# Interface replacements in a nanobody against an ArsR/SmtB family transcription factor

A helical aspartate marked the binding site on the target, a metalloregulator of the ArsR/SmtB transcription factor family. The starting nanobody presented its CDR2 backbone to this residue, while CDR1 and CDR3 covered neighbouring, partly hydrophobic surface. All structures and binding changes described here were computed predictions, not measurements.

Target sequence: MVEQRTATQFEKSDPGTPDRPSFLPDLRRICLALPNKDEAAAFLKLLANDKRLLILDYLLTGDERSVEEIGIDLDIRQPSLSQHLAKLRNAGFVRPRRDGRHILYSIPDDPSIVRSLRGIDQLLRQKHQ

Starting nanobody: QVQLQESGGGLVQAGGSLRLSCAASGTFDWKIYMGWYRQAPGKERELVAGIYLLGGIKYADSVKGRFTISRDNAKNTVYLQMNSLKPEDTAVYYCAVKVMPSRGSFERYDYWGQGTQVTVSS

Here is the predicted structure of the unmutated complex.
Amino acid sequence: MVEQRTATQFEKSDPGTPDRPSFLPDLRRICLALPNKDEAAAFLKLLANDKRLLILDYLLTGDERSVEEIGIDLDIRQPSLSQHLAKLRNAGFVRPRRDGRHILYSIPDDPSIVRSLRGIDQLLRQKHQ
Amino acid sequence: QVQLQESGGGLVQAGGSLRLSCAASGTFDWKIYMGWYRQAPGKERELVAGIYLLGGIKYADSVKGRFTISRDNAKNTVYLQMNSLKPEDTAVYYCAVKVMPSRGSFERYDYWGQGTQVTVSS
């Protein structure tokens, strides 16, 4: 007899740790739980652009893409494409890598970036249900 | 583990239409890309159409204006409507999905269907 703790399926949420909903945002908690609201607002302003979302959506598959490929595949012309890539690069959403004469872009393996894109997708699905 | 089931292939005359379906089943990974590829005998597999997580779409130049990719997220299904078919469209068509695990890993995994034959006669 190795263990007798089979009676409850992990009923032991830690004592003093609230249930999962108390860590999720709701209106009554937002005013108290946003210590980085200026950073969050800047982050959201970066993503509030259809072309930048298209670029991130395209790059999410992990493939590196040249500026020329991005422009052709997404139908984004210069100089707008370069301006969007610069904004994404400066905020750390994409990283360049020089490969000879070409600059290739990709999304860094950063959980916060991937999680943000997943959050946008989930919001859009719920809004249309 | 993702399983892919293609359907809708067959024999059609030039100028005709077909609709391919690909249903993805399995557990709860984040599907970040779904697409259609084709391979004719003696040729390399090539992209036909792809749809990205937030709805971005890419088509091969050879099919633009004739083929339409779409998806039903509730059914985990991607479709390829193929109109104005040409003999050059004859190939095995493969469904592909790229997934990212929901926890712990940022690797991308590719899954492929078995393929469905599309034959366009003159």

Numbering is sequential along each chain and follows no antibody scheme. Each variant was made from, and compared with, the best design so far, termed the reference.

## Ile32→Tyr and Arg108→Tyr

The variant carrying Ile32→Tyr in CDR1 and Arg108→Tyr in CDR3 was classified by prediction as strongly affinity-reducing. Ile32 had rested against target Leu60, and Arg108 had hydrogen-bonded to the backbone of that leucine while touching Thr61. No reliable complex emerged. Rigid rings may have fitted poorly here, but neither replacement could be blamed individually.

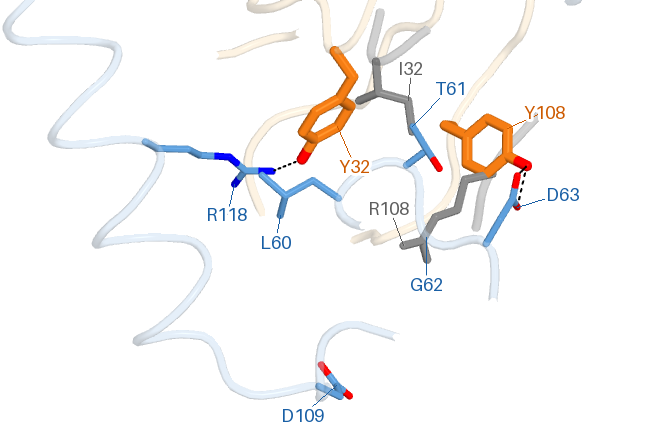
Ile32→Tyr and Arg108→Tyr near target Leu60 and Thr61, with old side chains in gray, new ones in orange and target residues in blue. Only one of the repeated predictions is pictured each time, with dashes for its possible hydrogen bonds; only those that persist from model to model count as bonds in the text.

## Trp30→Tyr and Leu54→Asn

When Trp30→Tyr in CDR1 and Leu54→Asn in CDR2 were introduced, predicted binding was greatly weakened. Trp30 had covered target Leu60, Val114, Leu117 and Arg118. Binder Leu54 had touched target Ile120 and Asp121 and bonded to Asp57 through its backbone. Both replacements reduced nonpolar surface, a possible cause, although the variant could not be placed with confidence.

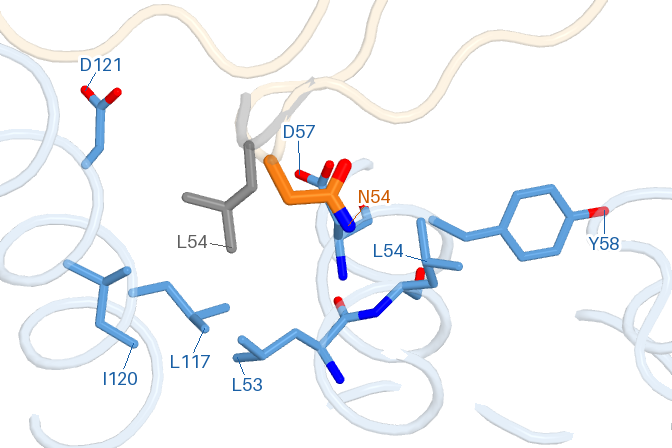
Leu54→Asn, laid onto the earlier pose, near target Asp57, Ile120 and Asp121.

## Tyr52→Phe and Arg108→His

For Tyr52→Phe in CDR2 with Arg108→His, the predicted call was a large loss of binding. Tyr52 had lain against target Asp57, Tyr58 and Thr61. Phenylalanine retained the ring, whereas histidine may have been too short for arginine's bond to the target Leu60 backbone. The modelled complex was too uncertain to confirm this.

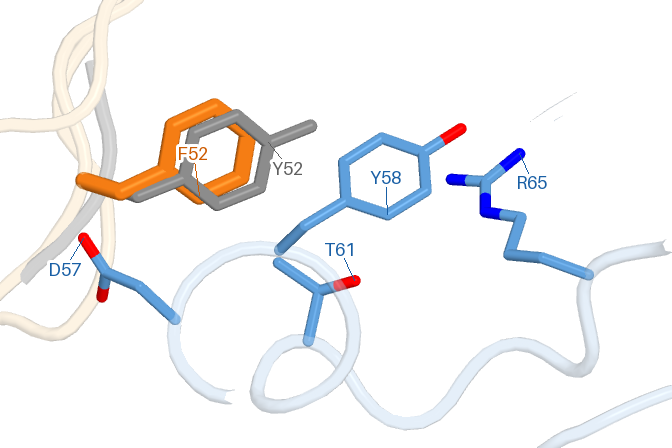
Tyr52→Phe beside target Asp57, Tyr58, Thr61 and Arg65.

## Tyr33→Trp and Tyr52→Gly

Predicted affinity after Tyr33→Trp in CDR1 and Tyr52→Gly was about unchanged, and the reference was retained. Trp33 only grazed target Thr61, where tyrosine had packed, and Gly52 kept just a marginal contact with target Asp57. The nanobody shifted, parting binder Leu54 from target Ile120 and breaking the salt bridge from binder Lys58 to target Asp73. The contacts did not explain why these losses were tolerated.

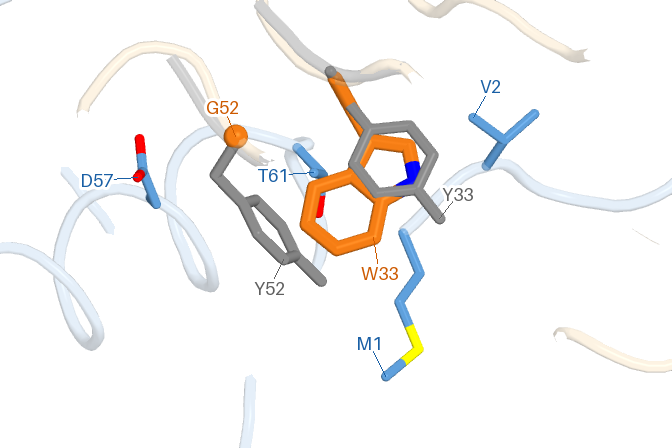
Tyr33→Trp and Tyr52→Gly near target Asp57 and Thr61, with the old binder laid onto the new pose.

## Phe106→Val and Arg108→Lys

The CDR3 pair Phe106→Val and Arg108→Lys was of note because it impaired predicted binding. In a shifted pose, Val106 kept phenylalanine's contact with target Pro111 and added Asp109. Lys108 lay against target Thr61 and Gly62 but lacked the hydrogen bond to Leu60. Positive charge alone may not have substituted for the guanidinium group, though valine could also have contributed.

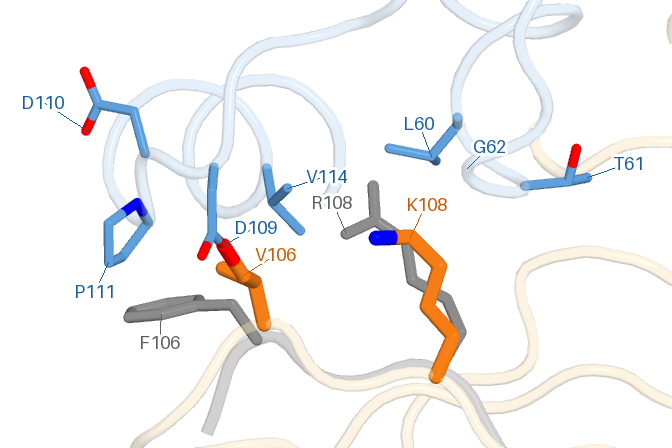
Phe106→Val and Arg108→Lys near target Leu60, Thr61 and Pro111, with the old binder laid onto the new pose.

## Tyr52→Thr and Gly55→Lys

Introducing Tyr52→Thr and Gly55→Lys into CDR2 sharply lowered modelled binding and left no dependable pose. The Gly55 backbone had hydrogen-bonded to target Asp57. Glycine allows turn geometries that other residues disfavor, so lysine may have distorted the loop, but its effect was not separated from that of exchanging the Tyr52 ring for threonine.

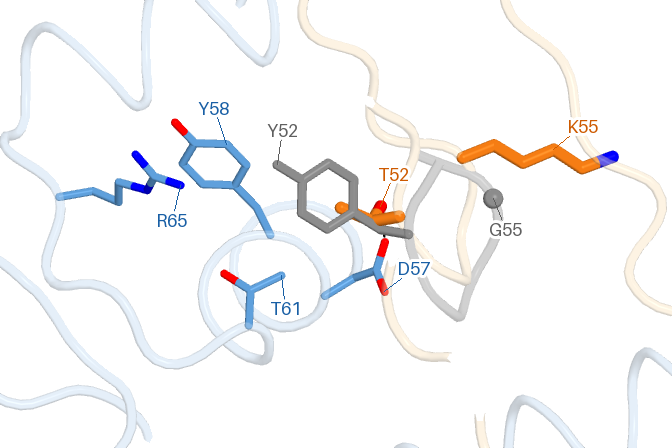
Tyr52→Thr and Gly55→Lys near target Asp57, Tyr58 and Thr61.

## Tyr52→Gly and Leu53→Ile

The CDR2 variant Tyr52→Gly with Leu53→Ile was computed to be strongly affinity-reducing, and its placement was unresolved. Binder Leu53 had contacted target Leu60 and Asp121 while its backbone bonded to Asp57. Because Gly52 had been tolerated alongside Trp33, isoleucine was the likelier cause, perhaps because it branches next to that hydrogen-bonded backbone.

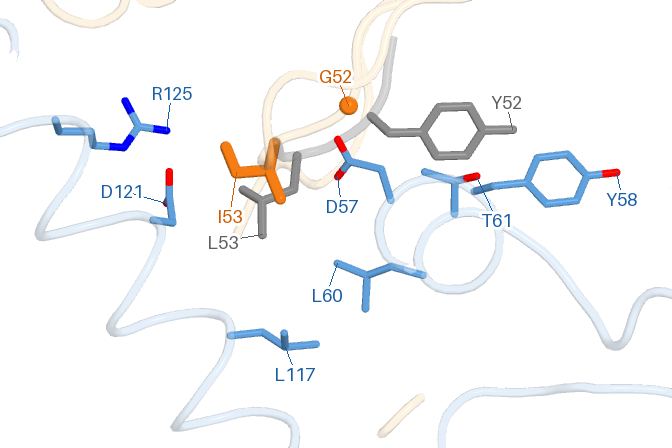
Tyr52→Gly and Leu53→Ile near target Asp57, Leu60 and Asp121.

## Trp30→Ala

When Trp30→Ala was introduced alone, predicted binding was essentially unchanged, and the replacement was not kept. Alanine touched only target Arg118, giving up Leu60, Val114 and Leu117. As the nanobody moved, its Asp29 formed a salt bridge with target Arg118 and its Leu53 packed against the same arginine, which may have compensated for the missing indole.

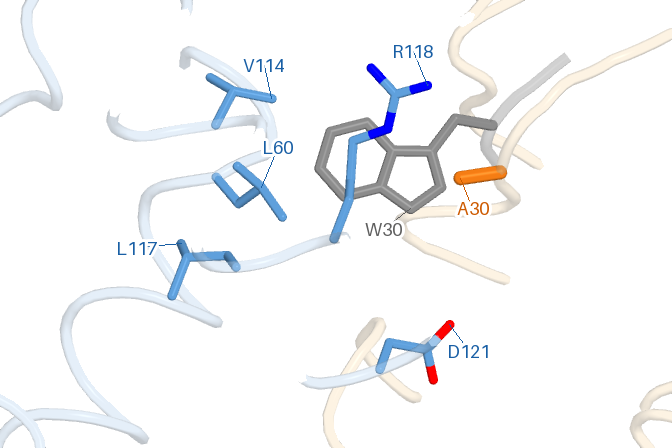
Trp30→Ala near target Leu60, Val114, Leu117 and Arg118.

## Gly56→Ser and Phe106→Ile

For Gly56→Ser in CDR2 with Phe106→Ile, the predicted call was enhanced binding, and this variant became the reference. Ser56 lost glycine's backbone bond to target Asp57 and only brushed target Leu54, Asp57 and Leu74. Ile106 reached target Asp109 as well as Pro111.

The pose changed, adding hydrogen bonds from binder Trp30 to target Asp121 and from binder Arg108 to the target Thr61 backbone. These may have outweighed packing lost by binder Leu53 (with target Leu60) and binder Leu54 (with target Ile120 and Asp121). Neither replacement could be credited alone.

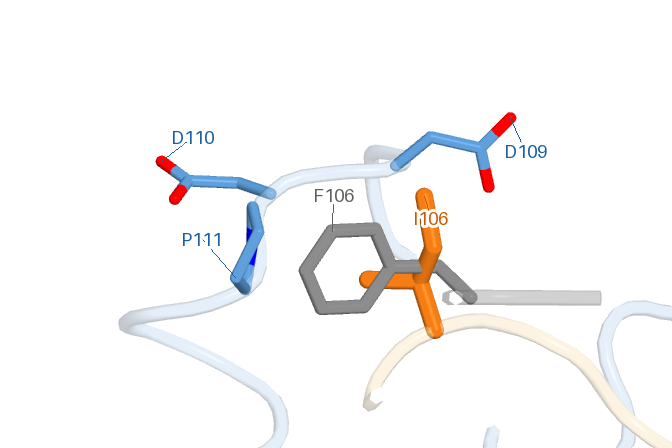
Phe106→Ile beside target Asp109, Asp110 and Pro111.

## Ile32→Val and Leu53→Ile

Computed affinity after Ile32→Val and Leu53→Ile was greatly reduced, with no convincing bound arrangement. Valine shortened a side chain that had touched target Leu60, and isoleucine reshaped one that had met target Asp121. Both variants containing Ile53 thus fared badly, consistent with disturbed backbone bonding to target Asp57, although neither isolated it.

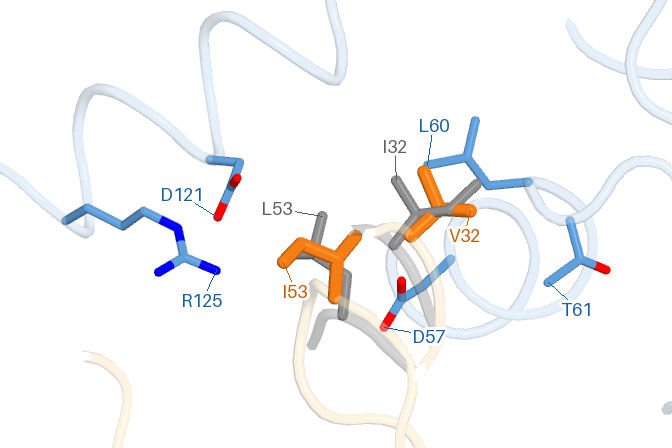
Ile32→Val and Leu53→Ile near target Asp57, Leu60 and Asp121.

## Tyr52→Gly

Tyr52→Gly on its own was of note because it greatly improved predicted binding, and it was carried forward. The tyrosine had packed against target Asp57, Tyr58 and Thr61 and hydrogen-bonded to Arg65, whereas glycine scarcely reached Asp57. However, the nanobody resettled so that the backbones of its Gly55 and Ser56 both bonded to target Asp57, with Ser56 also packing against it.

The ring had probably held the loop away from the carboxylate. Earlier Gly52 variants, which lacked Ser56 and carried other replacements, had shown no gain, so the benefit appeared to depend on context.

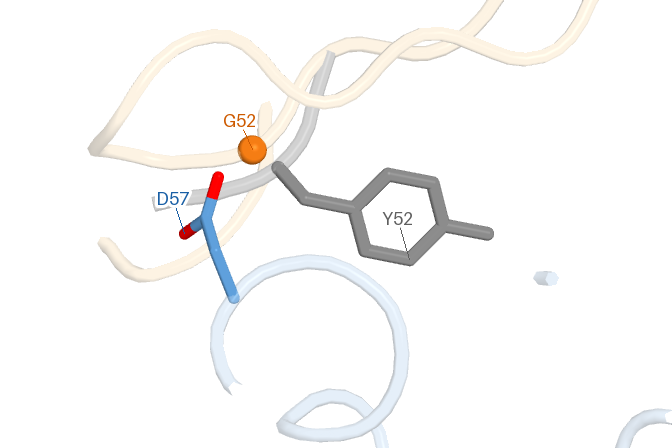
Tyr52→Gly beside target Asp57, with the old binder laid onto the new pose.

## Lys58→Asn and Lys98→Phe

Introducing Lys58→Asn in CDR2 and Lys98→Phe in CDR3 severely lowered predicted binding, and no trustworthy complex was obtained. Lys58 had formed salt bridges with target Glu69 and Asp73 despite lying near the like-charged Arg65, and Lys98 had touched target Thr61. Neutral asparagine could not preserve those bridges, a plausible cost, though a ring at position 98 may also have interfered.

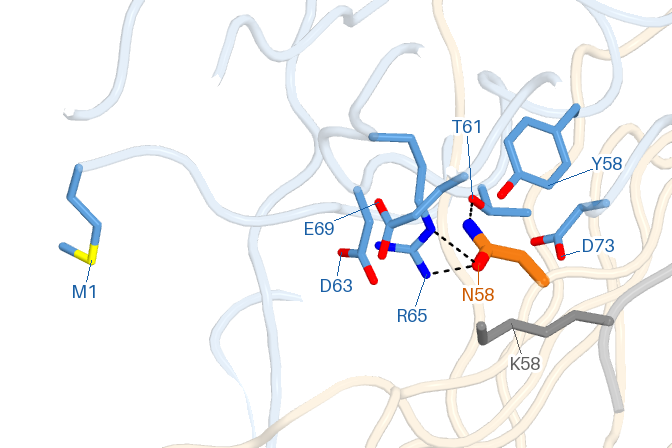
Lys58→Asn near target Arg65, Glu69 and Asp73.

## Pro101→Lys

The CDR3 variant Pro101→Lys was classified by prediction as affinity-reducing. Proline had lightly touched target Arg118, whereas lysine found no consistent partner. In the altered pose, binder Ile106 gained a backbone bond to target Asp109 and contact with Val114, but binder Trp30 lost its packing with target Asp121. Proline may have mattered chiefly by restraining the loop.

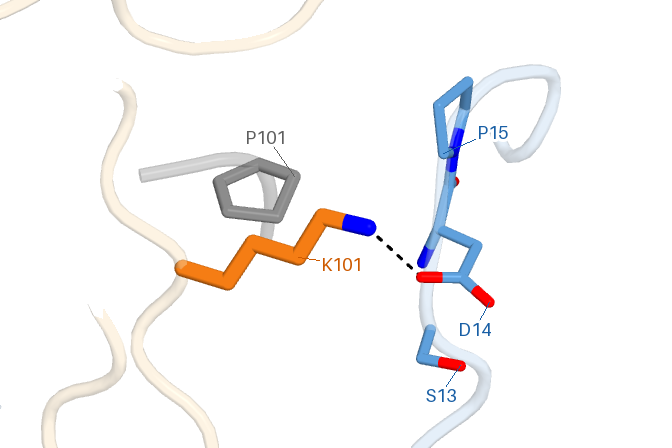
Pro101→Lys with target Ser13, Asp14 and Pro15, the old binder laid onto the new pose.

## Arg108→Met and Asp110→Asn

When Arg108→Met and Asp110→Asn were introduced into CDR3, modelled binding was greatly weakened and the pose became uncertain. Methionine's side chain could not reproduce arginine's hydrogen bonds to the backbone of target Leu60 and Thr61. Binder Asp110 had made no persistent target contact, but removing its charge could have contributed indirectly.

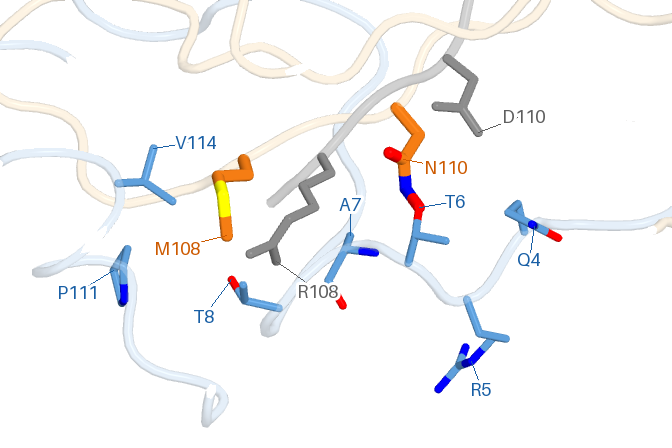
Arg108→Met and Asp110→Asn with target Gln4 to Thr8, Pro111 and Val114.

## Tyr33→Trp and Met100→Tyr

For Tyr33→Trp with Met100→Tyr in CDR3, the predicted call was enhanced binding, and both entered the reference. Trp33 rested on target Thr61, as tyrosine had. Met100 had contacted only target Val114. Tyr100 kept that contact, packed against target Leu60 and hydrogen-bonded to its backbone, while its own backbone bonded to target Arg118.

With the accompanying shift, the binder Phe28 backbone also bonded to target Arg118, and binder Ile32 reached target Thr61. A ring with a polar tip seemed suited to this mix of nonpolar side chains and exposed backbone, although Tyr100 was not tested without Trp33.

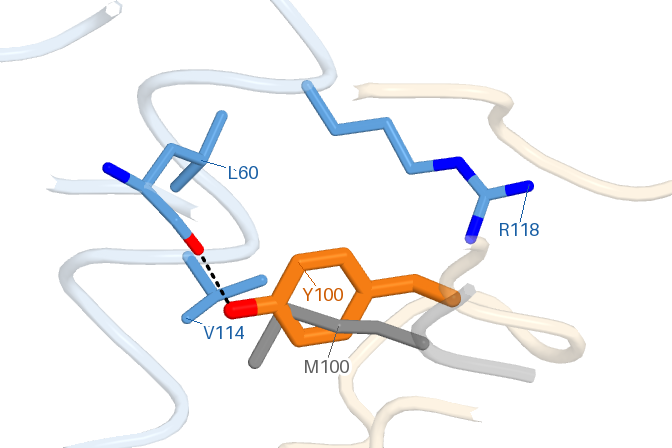
Met100→Tyr near target Leu60, Val114 and Arg118.

## Ser56→Gly

Predicted affinity after the reversion Ser56→Gly was greatly reduced, and the nanobody lacked a well-defined position. In the reference, Ser56 had packed against target Leu54, Asp57 and Tyr58, bonded to Asp57 through both backbone and hydroxyl, and bonded to the Tyr58 backbone. Glycine had sufficed in the starting design, but the remodelled interface apparently relied on serine's hydroxyl or its lower flexibility.

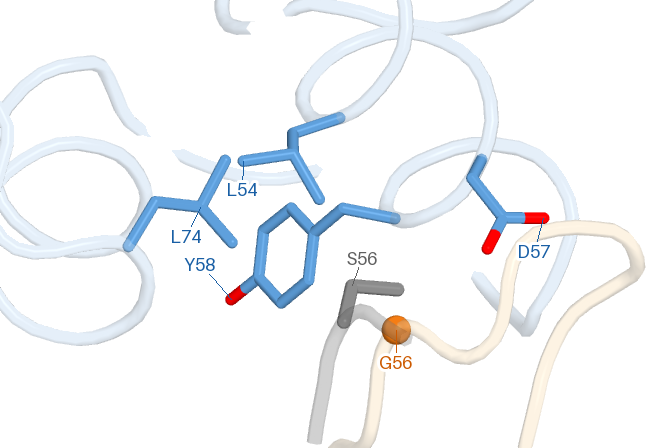
Ser56→Gly near target Leu54, Asp57, Tyr58 and Leu74.

## Asp110→Lys

Binder Asp110→Lys was of note because it severely impaired predicted binding, leaving no credible pose. The aspartate had no stable partner on the target, so contacts did not explain the result. Both variants lacking its negative charge fared badly, which suggested an indirect role, perhaps in shaping CDR3.

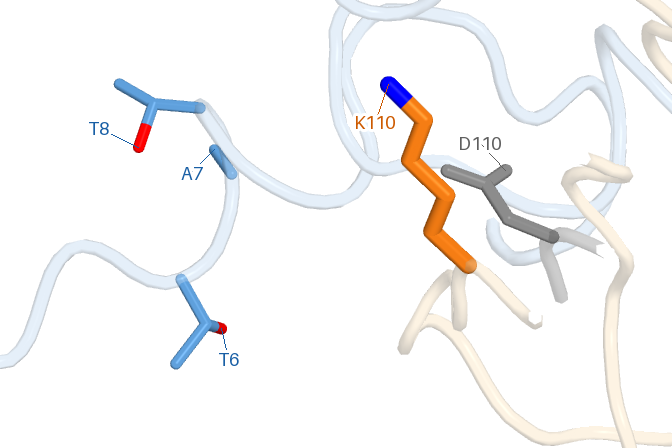
Asp110→Lys with target Thr6, Ala7 and Thr8.

## The final design

The best design overall combined Tyr33→Trp, Tyr52→Gly, Gly56→Ser, Met100→Tyr and Phe106→Ile. It was predicted to bind far better than the starting nanobody, with a confidently modelled interface.

Final sequence: QVQLQESGGGLVQAGGSLRLSCAASGTFDWKIWMGWYRQAPGKERELVAGIGLLGSIKYADSVKGRFTISRDNAKNTVYLQMNSLKPEDTAVYYCAVKVYPSRGSIERYDYWGQGTQVTVSS

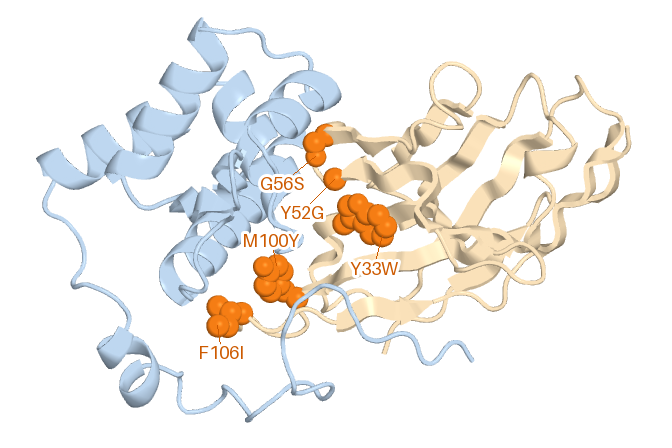
The final complex, with the target in pale blue, the binder in pale orange and side chains differing from the start as orange spheres.

## What the predictions favored

The predictions favored a CDR2 loop fitted closely around target Asp57, offering backbone hydrogen bonds from binder residues 53 to 56. This worked best with glycine at 52 and serine at 56 together, and with Leu53, Leu54 and Gly55 retained. Nearby, a positive side chain at binder position 58 paired with target Glu69 and Asp73.

Around target Leu60, Thr61 and Val114, the preferred binder combined nonpolar packing from Ile32, Trp33 and Tyr100 with hydrogen bonds to the target backbone from Tyr100 and Arg108. Aliphatic Ile106 covered target Pro111. Binder Trp30 spanned target Leu60, Leu117, Arg118 and Asp121, although alanine had been tolerated there in the starting design.

The clearest changes to avoid, each tested alone, were returning binder Ser56 to glycine in the remodelled loop and placing lysine at binder position 101 or 110, even though those two positions made little or no target contact. Paired replacements argued less directly against isoleucine at 53, a long side chain at 55, and the loss of Ile32, Lys58 or Arg108.